Engineer: The surface this nanobody covers is a helix and the neighbouring strand and loops of TnpB, an IS66 family insertion sequence element accessory protein from a Clostridiaceae bacterium.

The target, possibly a single domain, is: MLNLNSEQKIFLAKGVTDLRKSITSLSILVAQEFELDPHDRNVYVFCNRRRNRIKILQYDHNGFILYLKALDQGKFIWPKENESDLLEVTNKELGWLLHGLSLVEKRSETGEKKYYSY

The starting binder is: EVQLVESGGGLVQPGGSLRLSCAASGRTSSILPYGWFRQAPGQEREFVALIFLSSGITDYSDSAKGRFTISRDNAKNTVYLQMNSLKPEDTGVYFCAAVDEDSTTFNYWGQGTQVTVSS

Structure prediction before any mutation:
Amino acid sequence: MLNLNSEQKIFLAKGVTDLRKSITSLSILVAQEFELDPHDRNVYVFCNRRRNRIKILQYDHNGFILYLKALDQGKFIWPKENESDLLEVTNKELGWLLHGLSLVEKRSETGEKKYYSY
Amino acid sequence: EVQLVESGGGLVQPGGSLRLSCAASGRTSSILPYGWFRQAPGQEREFVALIFLSSGITDYSDSAKGRFTISRDNAKNTVYLQMNSLKPEDTGVYFCAAVDEDSTTFNYWGQGTQVTVSS
């Protein structure tokens, strides 16, 4: 179970992450690319190029937990790469980001699904 | 319990710039992202940009990328939209919107400010 309390921080990995990476590969990314301790119990969140999948990595006392969320429709709002590799967010911001922003798409003559933003 | 008031709209020539402001009042501490939307006559309202006040995360529609910049001044409870290289197709009413922390959609809206890009 994802464990978020007032002492744990939530970090988004800016930009694109190859989500074929395993727990081991993602933990190495935290250690080597972000220069943080992957065992620090903080939450690390990664998003793919299409912004339709995320992985959430957290060390839980005696092991890593890895969650995957895949959107059926729409895209996650995600920070682009810049000077810093990570962006800290609040628990409430993470909750909203996980719901995703549904792109507005008009239904075509073929009956494709409509999406609304607002 | 949150009121949003837009300003800064007007008439501008193609290629020009405008800066829109959205002043927020009321219980603003519970707001997650602010956003800008626009509506051209006869069209559906469309997303332009959003910003999270705490983290500073932003996102833009394809039509806004590279030309528009959303920013914030947390001390003034104000969100801005800097619009550069304006085109006639940017014409419309621009609405400020906000998401309450208990909501998954934009549930607060301003009255809108008119932007007209015409020679």

How do they meet?

Analyst: All structures and binding changes here are a model's predictions, not observations. Numbering runs sequentially along each chain, with no antibody scheme. The binder's Leu32, Pro33, Phe52 and Val99 gather around the target's Trp96. Its Ser55 hydrogen-bonds to target Glu93, its Glu101 forms a salt bridge with target Lys92, and its Ile57 rests against target Leu87.

Engineer: What happens with alanine in place of Ser54, in CDR2?

Analyst: It is predicted to boost binding. Serine only grazes the target's Thr90 and Glu93, whereas alanine hydrogen-bonds to Glu93 through its backbone. A methyl group cannot make that bond itself, so the benefit probably comes from how the loop settles. Ala54 is carried forward.

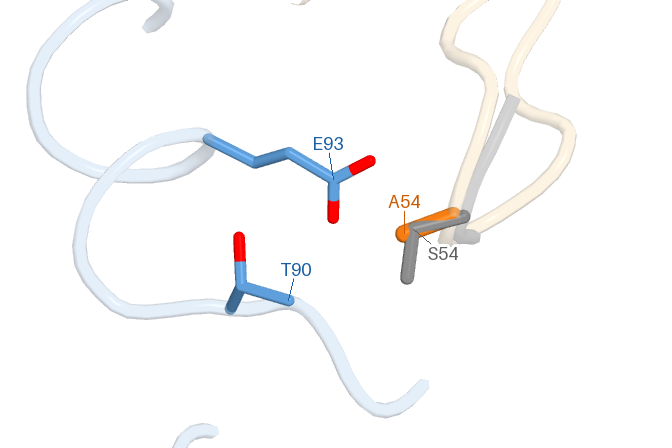
Alanine in place of Ser54 near target Thr90 and Glu93, with the old side chain gray, the new one orange and target residues blue. The close-ups each come from a single predicted structure, whose polar contacts are dashed; the text counts only contacts that most of the models share.

Engineer: And leucine in place of Phe52, in the same loop?

Analyst: That is predicted to be neutral. Leucine lies against the target's Glu93, Trp96 and Leu97 just as phenylalanine does, although binder Thr105 loses touch with target Tyr118. An aliphatic side chain apparently serves about as well as a ring. Phe52 stays.

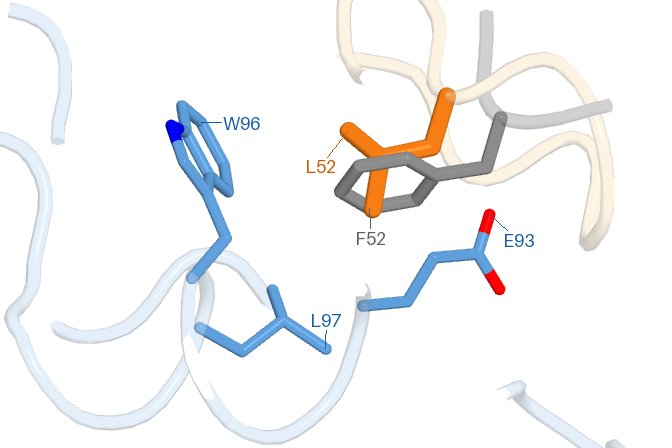
Leucine in place of Phe52, with target Glu93, Trp96 and Leu97.

Engineer: What about tyrosine in place of Phe52?

Analyst: This variant is a poorer predicted binder than the best design so far. Phenylalanine sits against target Glu93, Trp96 and Leu97, but the tyrosine variant cannot be placed reliably. The added hydroxyl may be hard to accommodate in such nonpolar surroundings.

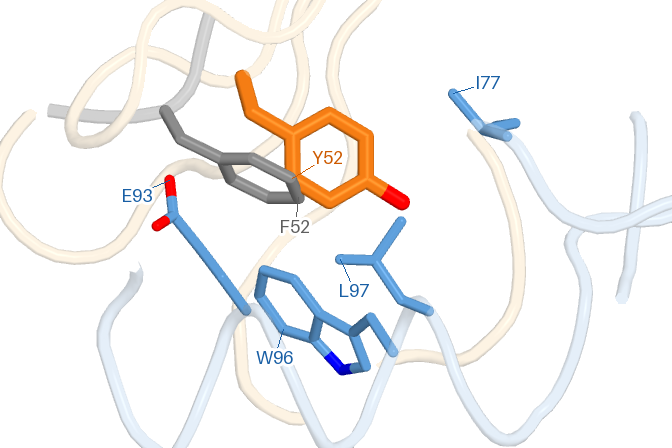
Tyrosine in place of Phe52, with target Ile77, Glu93, Trp96 and Leu97.

Engineer: How does aspartate in place of Ile57, also in CDR2, fare?

Analyst: It is predicted to be deleterious. Isoleucine makes a hydrophobic contact with target Leu87, and with aspartate the docking becomes uncertain. Shielding a carboxylate from water beside a leucine is a plausible cost.

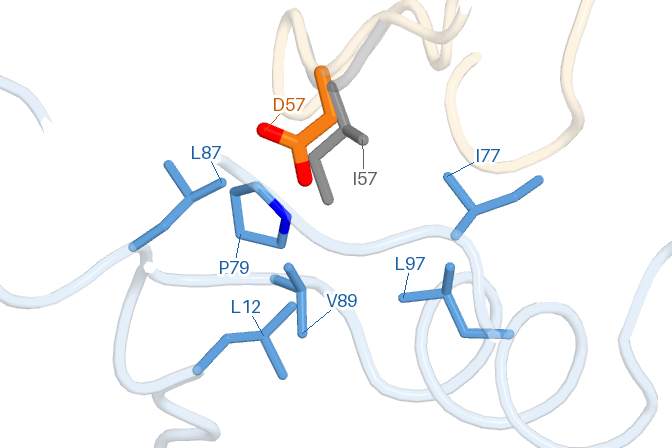
Aspartate in place of Ile57, laid onto the earlier pose, with target Leu12, Ile77, Pro79, Leu87, Val89 and Leu97.

Engineer: In CDR1, what does phenylalanine in place of Pro33 do?

Analyst: The substitution is predicted to be harmless, though no improvement. Both residues lean on target Trp96. The binder shifts, parting its Thr104 from target His99 and its Thr105 from target Tyr118, so whatever the larger ring offers may be offset. Pro33 remains.

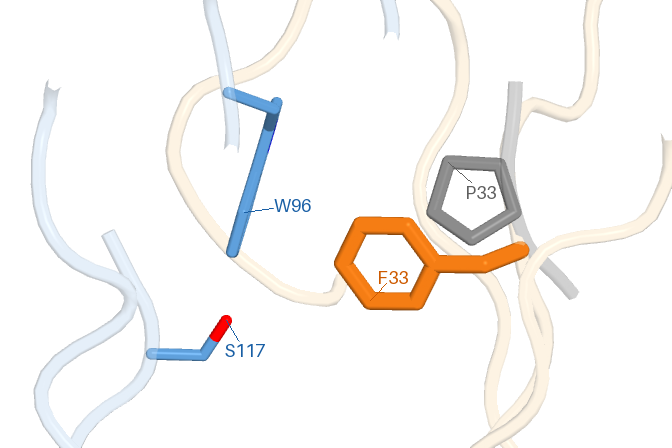
Phenylalanine in place of Pro33, with target Trp96 and Ser117.

Engineer: Suppose we have glutamine in place of Phe52?

Analyst: That is predicted to diminish binding sharply. No dependable arrangement emerges to replace the ring's contacts with target Glu93, Trp96 and Leu97. Since leucine is similar in size and tolerated, the polar amide is the likelier problem.

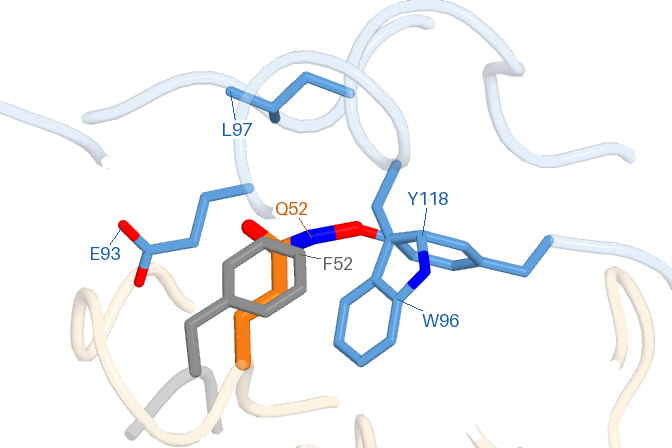
Glutamine in place of Phe52, with target Glu93, Trp96, Leu97 and Tyr118.

Engineer: What about valine in place of Phe106, in CDR3?

Analyst: It is predicted to be very harmful. Phenylalanine presses against the target's Leu101, while the valine variant has no trustworthy placement. Valine is hydrophobic too, but may be too short to reach that leucine or to support the CDR3 loop.

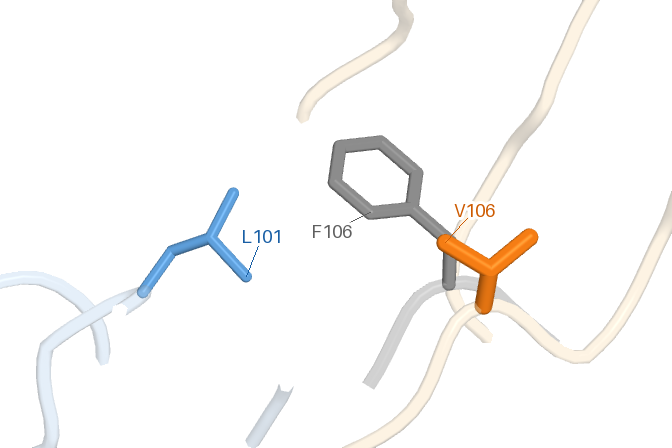
Valine in place of Phe106, laid onto the earlier pose, with target Leu101.

Engineer: Back in CDR2, how is glutamate in place of Ser55?

Analyst: It makes a poorer predicted binder. Serine hydrogen-bonds to target Glu93 through both backbone and side chain; glutamate gives up those bonds and lies against target Leu87. As the binder moves, its Leu53 meets Glu93 and its Ile57 meets target Ile77, but its Ala54 loses the bond to Glu93 and its Thr104 leaves target His99. Repulsion between the carboxylates may contribute.

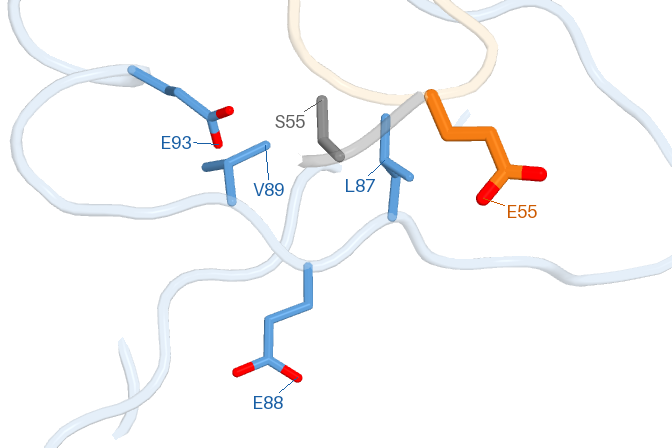
Glutamate in place of Ser55, with target Leu87, Glu88, Val89 and Glu93.

Engineer: And tyrosine in place of Ser55?

Analyst: Predicted binding is greatly diminished. Where serine is bonded to target Glu93, tyrosine leaves the whole docking in doubt. It also has a hydroxyl, but at the end of a bulky ring, presumably too far out to do the same job.

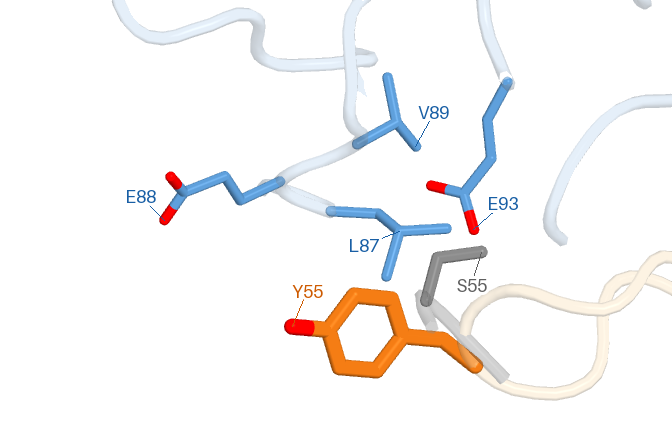
Tyrosine in place of Ser55, with target Leu87, Glu88, Val89 and Glu93.

Engineer: What follows from glutamate in place of Phe52?

Analyst: It is predicted to be strongly deleterious, and no convincing complex appears. A negative charge would occupy the ring's spot beside the target's nonpolar Trp96 and Leu97 and its acidic Glu93. Neutral glutamine also fares badly, so charge is probably not the whole explanation.

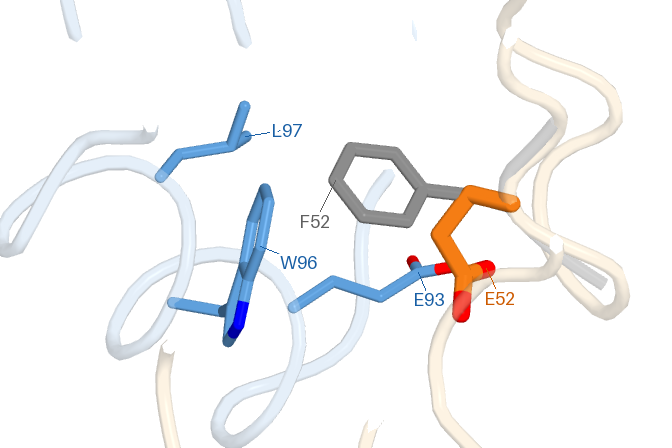
Glutamate in place of Phe52, laid onto the earlier pose, with target Glu93, Trp96 and Leu97.

Engineer: What about leucine in place of Ile57?

Analyst: This is a better predicted binder. Isoleucine contacts only target Leu87, whereas leucine also reaches Ile77 and Pro79. The binder adjusts, bringing its Ser55 against target Val89, while its Phe52, Thr104 and Thr105 leave target Leu97, His99 and Tyr118, respectively. Branching farther from the backbone seems to fit this hydrophobic patch better. The best design so far now has Ala54 and Leu57.

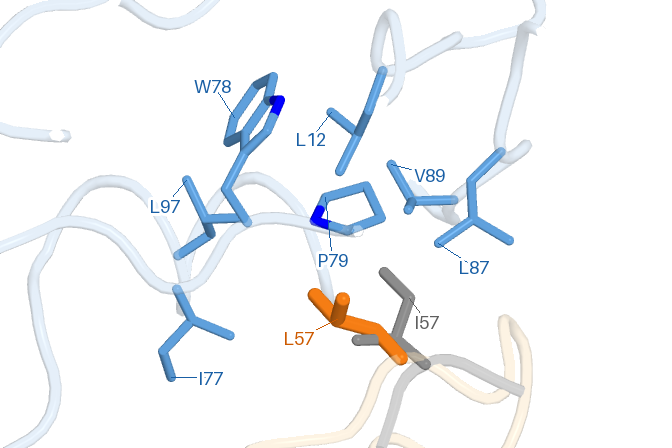
Leucine in place of Ile57, with target Leu12, Ile77, Trp78, Pro79, Leu87, Val89 and Leu97.

Engineer: How does methionine in place of Tyr34, in CDR1, compare?

Analyst: It is predicted to be neutral. Neither side chain touches the target consistently, which may be why. The binder shifts and its Trp109 meets target Tyr118, without evident benefit. Tyr34 is retained.

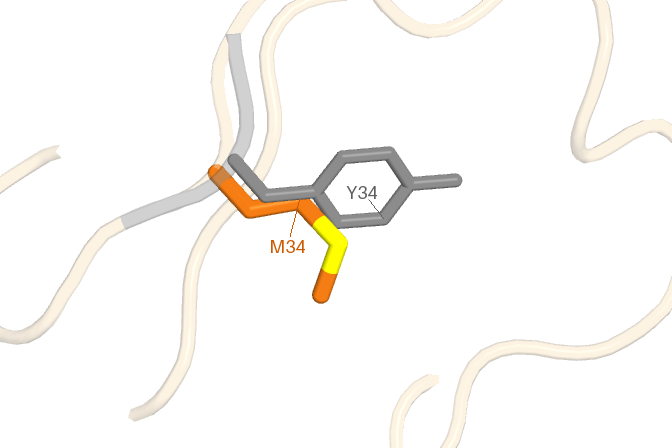
Methionine in place of Tyr34, with no target residue close enough to be drawn.

Engineer: And glycine in place of Ser55?

Analyst: That is predicted to be severely harmful. Serine by now nestles against target Leu87 and Val89 as well as bonding to Glu93; glycine merely brushes Glu93. The binder also moves, putting its Lys65 near the like-charged target Lys80. Smallness alone seems insufficient: glycine lacks the hydroxyl and may loosen the loop.

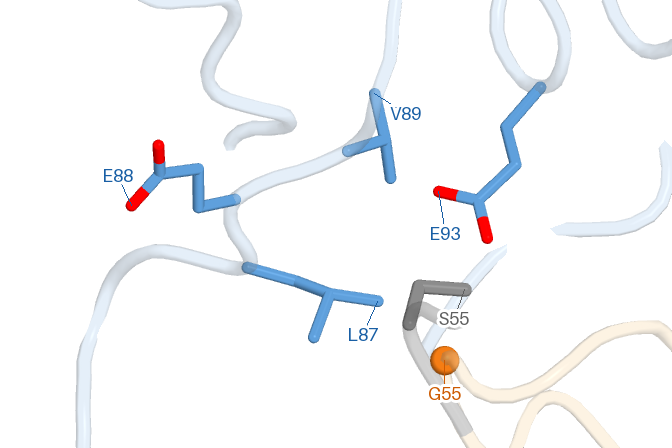
Glycine in place of Ser55, with target Leu87, Glu88, Val89 and Glu93.

Engineer: What does arginine in place of Ser55 do?

Analyst: It is predicted to diminish binding. Arginine keeps contact with target Leu87, forms a salt bridge with Glu93 and hydrogen-bonds to the backbone of Glu88, but gives up Val89 and serine's bonding pattern. In the shifted complex, binder Ile31 meets target Lys92 and Trp96, and binder Leu53 meets Glu93. However, binder Ala54 loses its bond to Glu93 and binder Asp59 leaves target Ile77. Complementary charge apparently cannot repay the loss of the loop's close fit.

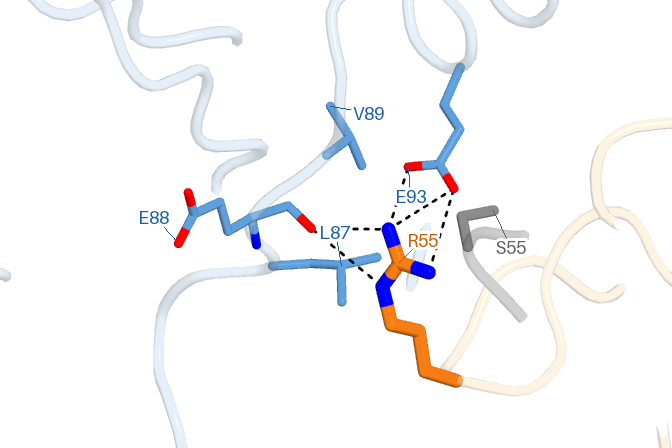
Arginine in place of Ser55, with the old binder laid onto the new pose and target Leu87, Glu88, Val89 and Glu93 drawn.

Engineer: What about glycine in place of Leu32, in CDR1?

Analyst: The substitution is predicted to be beneficial. Leucine rests on target Lys92 and Trp96, while glycine hardly reaches Trp96. The gains are in CDR3, where binder Glu101 makes a backbone hydrogen bond to Lys92 and binder Thr104 regains target His99. Removing the side chain may let that loop seat better. Gly32 joins Ala54 and Leu57.

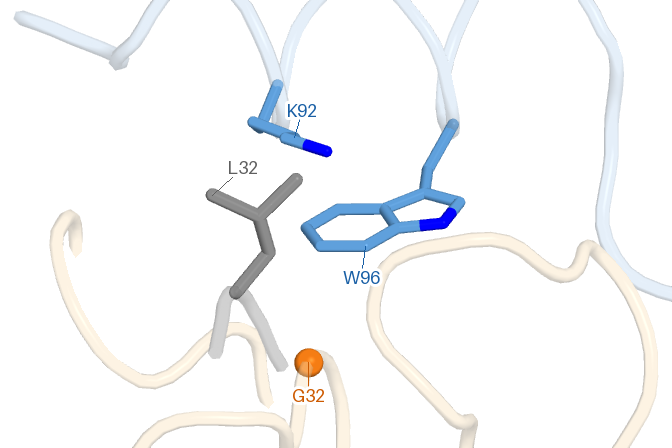
Glycine in place of Leu32, with target Lys92 and Trp96.

Engineer: How does valine in place of Leu57 fare?

Analyst: It is a poorer predicted binder. Leucine spans target Ile77, Pro79 and Leu87; valine keeps only Leu87, and binder Ser55 loses its own contact with that residue. Like isoleucine, valine branches next to the backbone and seems to lack the necessary reach.

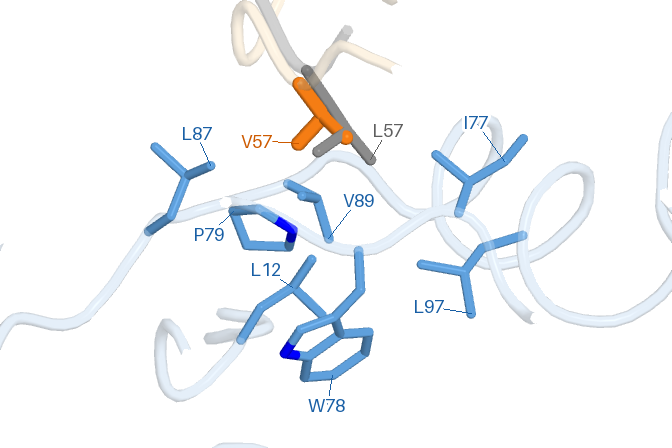
Valine in place of Leu57, with target Leu12, Ile77, Trp78, Pro79, Leu87, Val89 and Leu97.

Engineer: And aspartate in place of Ser55?

Analyst: This is predicted to be highly deleterious. Aspartate keeps no lasting hold on the target, forfeiting serine's contacts with Leu87, Val89 and Glu93. Binder Phe52 trades Glu93 for Leu97, binder Leu53 meets Glu93, and binder Glu101 swaps its backbone bond to target Lys92 for a salt bridge. The likely trouble is a short acid facing Glu93 where serine offers a hydrogen-bond donor.

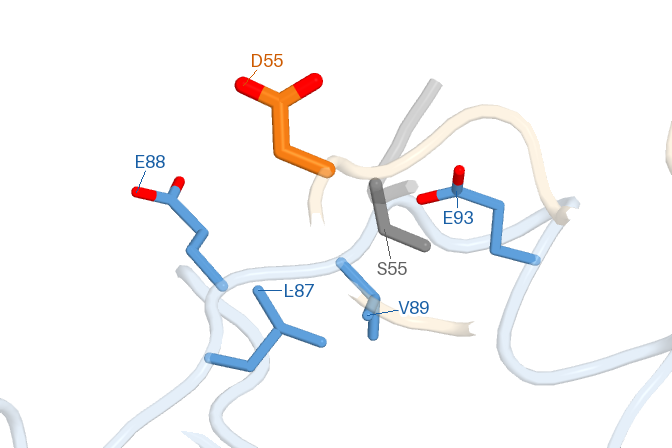
Aspartate in place of Ser55, with target Leu87, Glu88, Val89 and Glu93.

Engineer: Which design comes out best overall?

Analyst: The one with Gly32, Ala54 and Leu57. It is a far better predicted binder than the start, and its interface is modelled with confidence.

Its sequence is: EVQLVESGGGLVQPGGSLRLSCAASGRTSSIGPYGWFRQAPGQEREFVALIFLASGLTDYSDSAKGRFTISRDNAKNTVYLQMNSLKPEDTGVYFCAAVDEDSTTFNYWGQGTQVTVSS

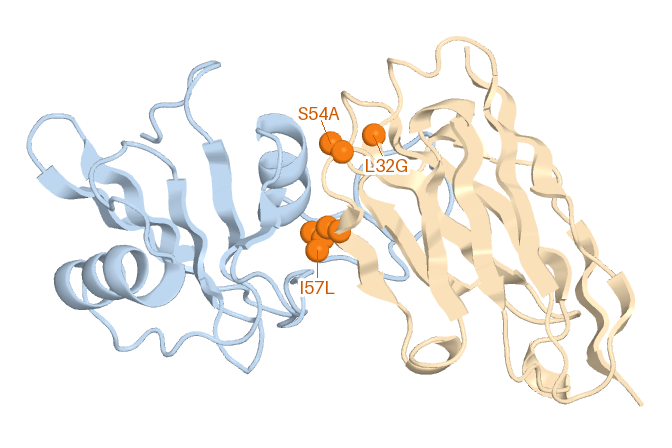
The whole final complex, with the target pale blue, the binder pale orange and side chains that differ from the start as orange spheres.

Engineer: So what does this target want from a binder?

Analyst: The predictions favor a CDR2 fitted closely around target Glu93, with the backbone of binder Ala54 and both the backbone and hydroxyl of Ser55 bonding to it. Beside these, they favor nonpolar side chains: phenylalanine or leucine at binder position 52, and leucine at 57 to span target Ile77, Pro79 and Leu87.

They also favor keeping the binder's Phe106 against target Leu101, and glycine at binder position 32, which may make room for CDR3. In the final model, that loop's Glu101 and Asp102 engage target Lys92, its Ser103 bonds to target Trp96, and its Thr104 bonds to target His99 and Ser102. Binder positions 33 and 34 tolerate the substitutions tried.

The predictions argue against polar groups at binder position 52, an acid or a side chain branched next to the backbone at 57, and shrinking 106 to valine. They disfavor every replacement tried for Ser55, even one that offers a salt bridge.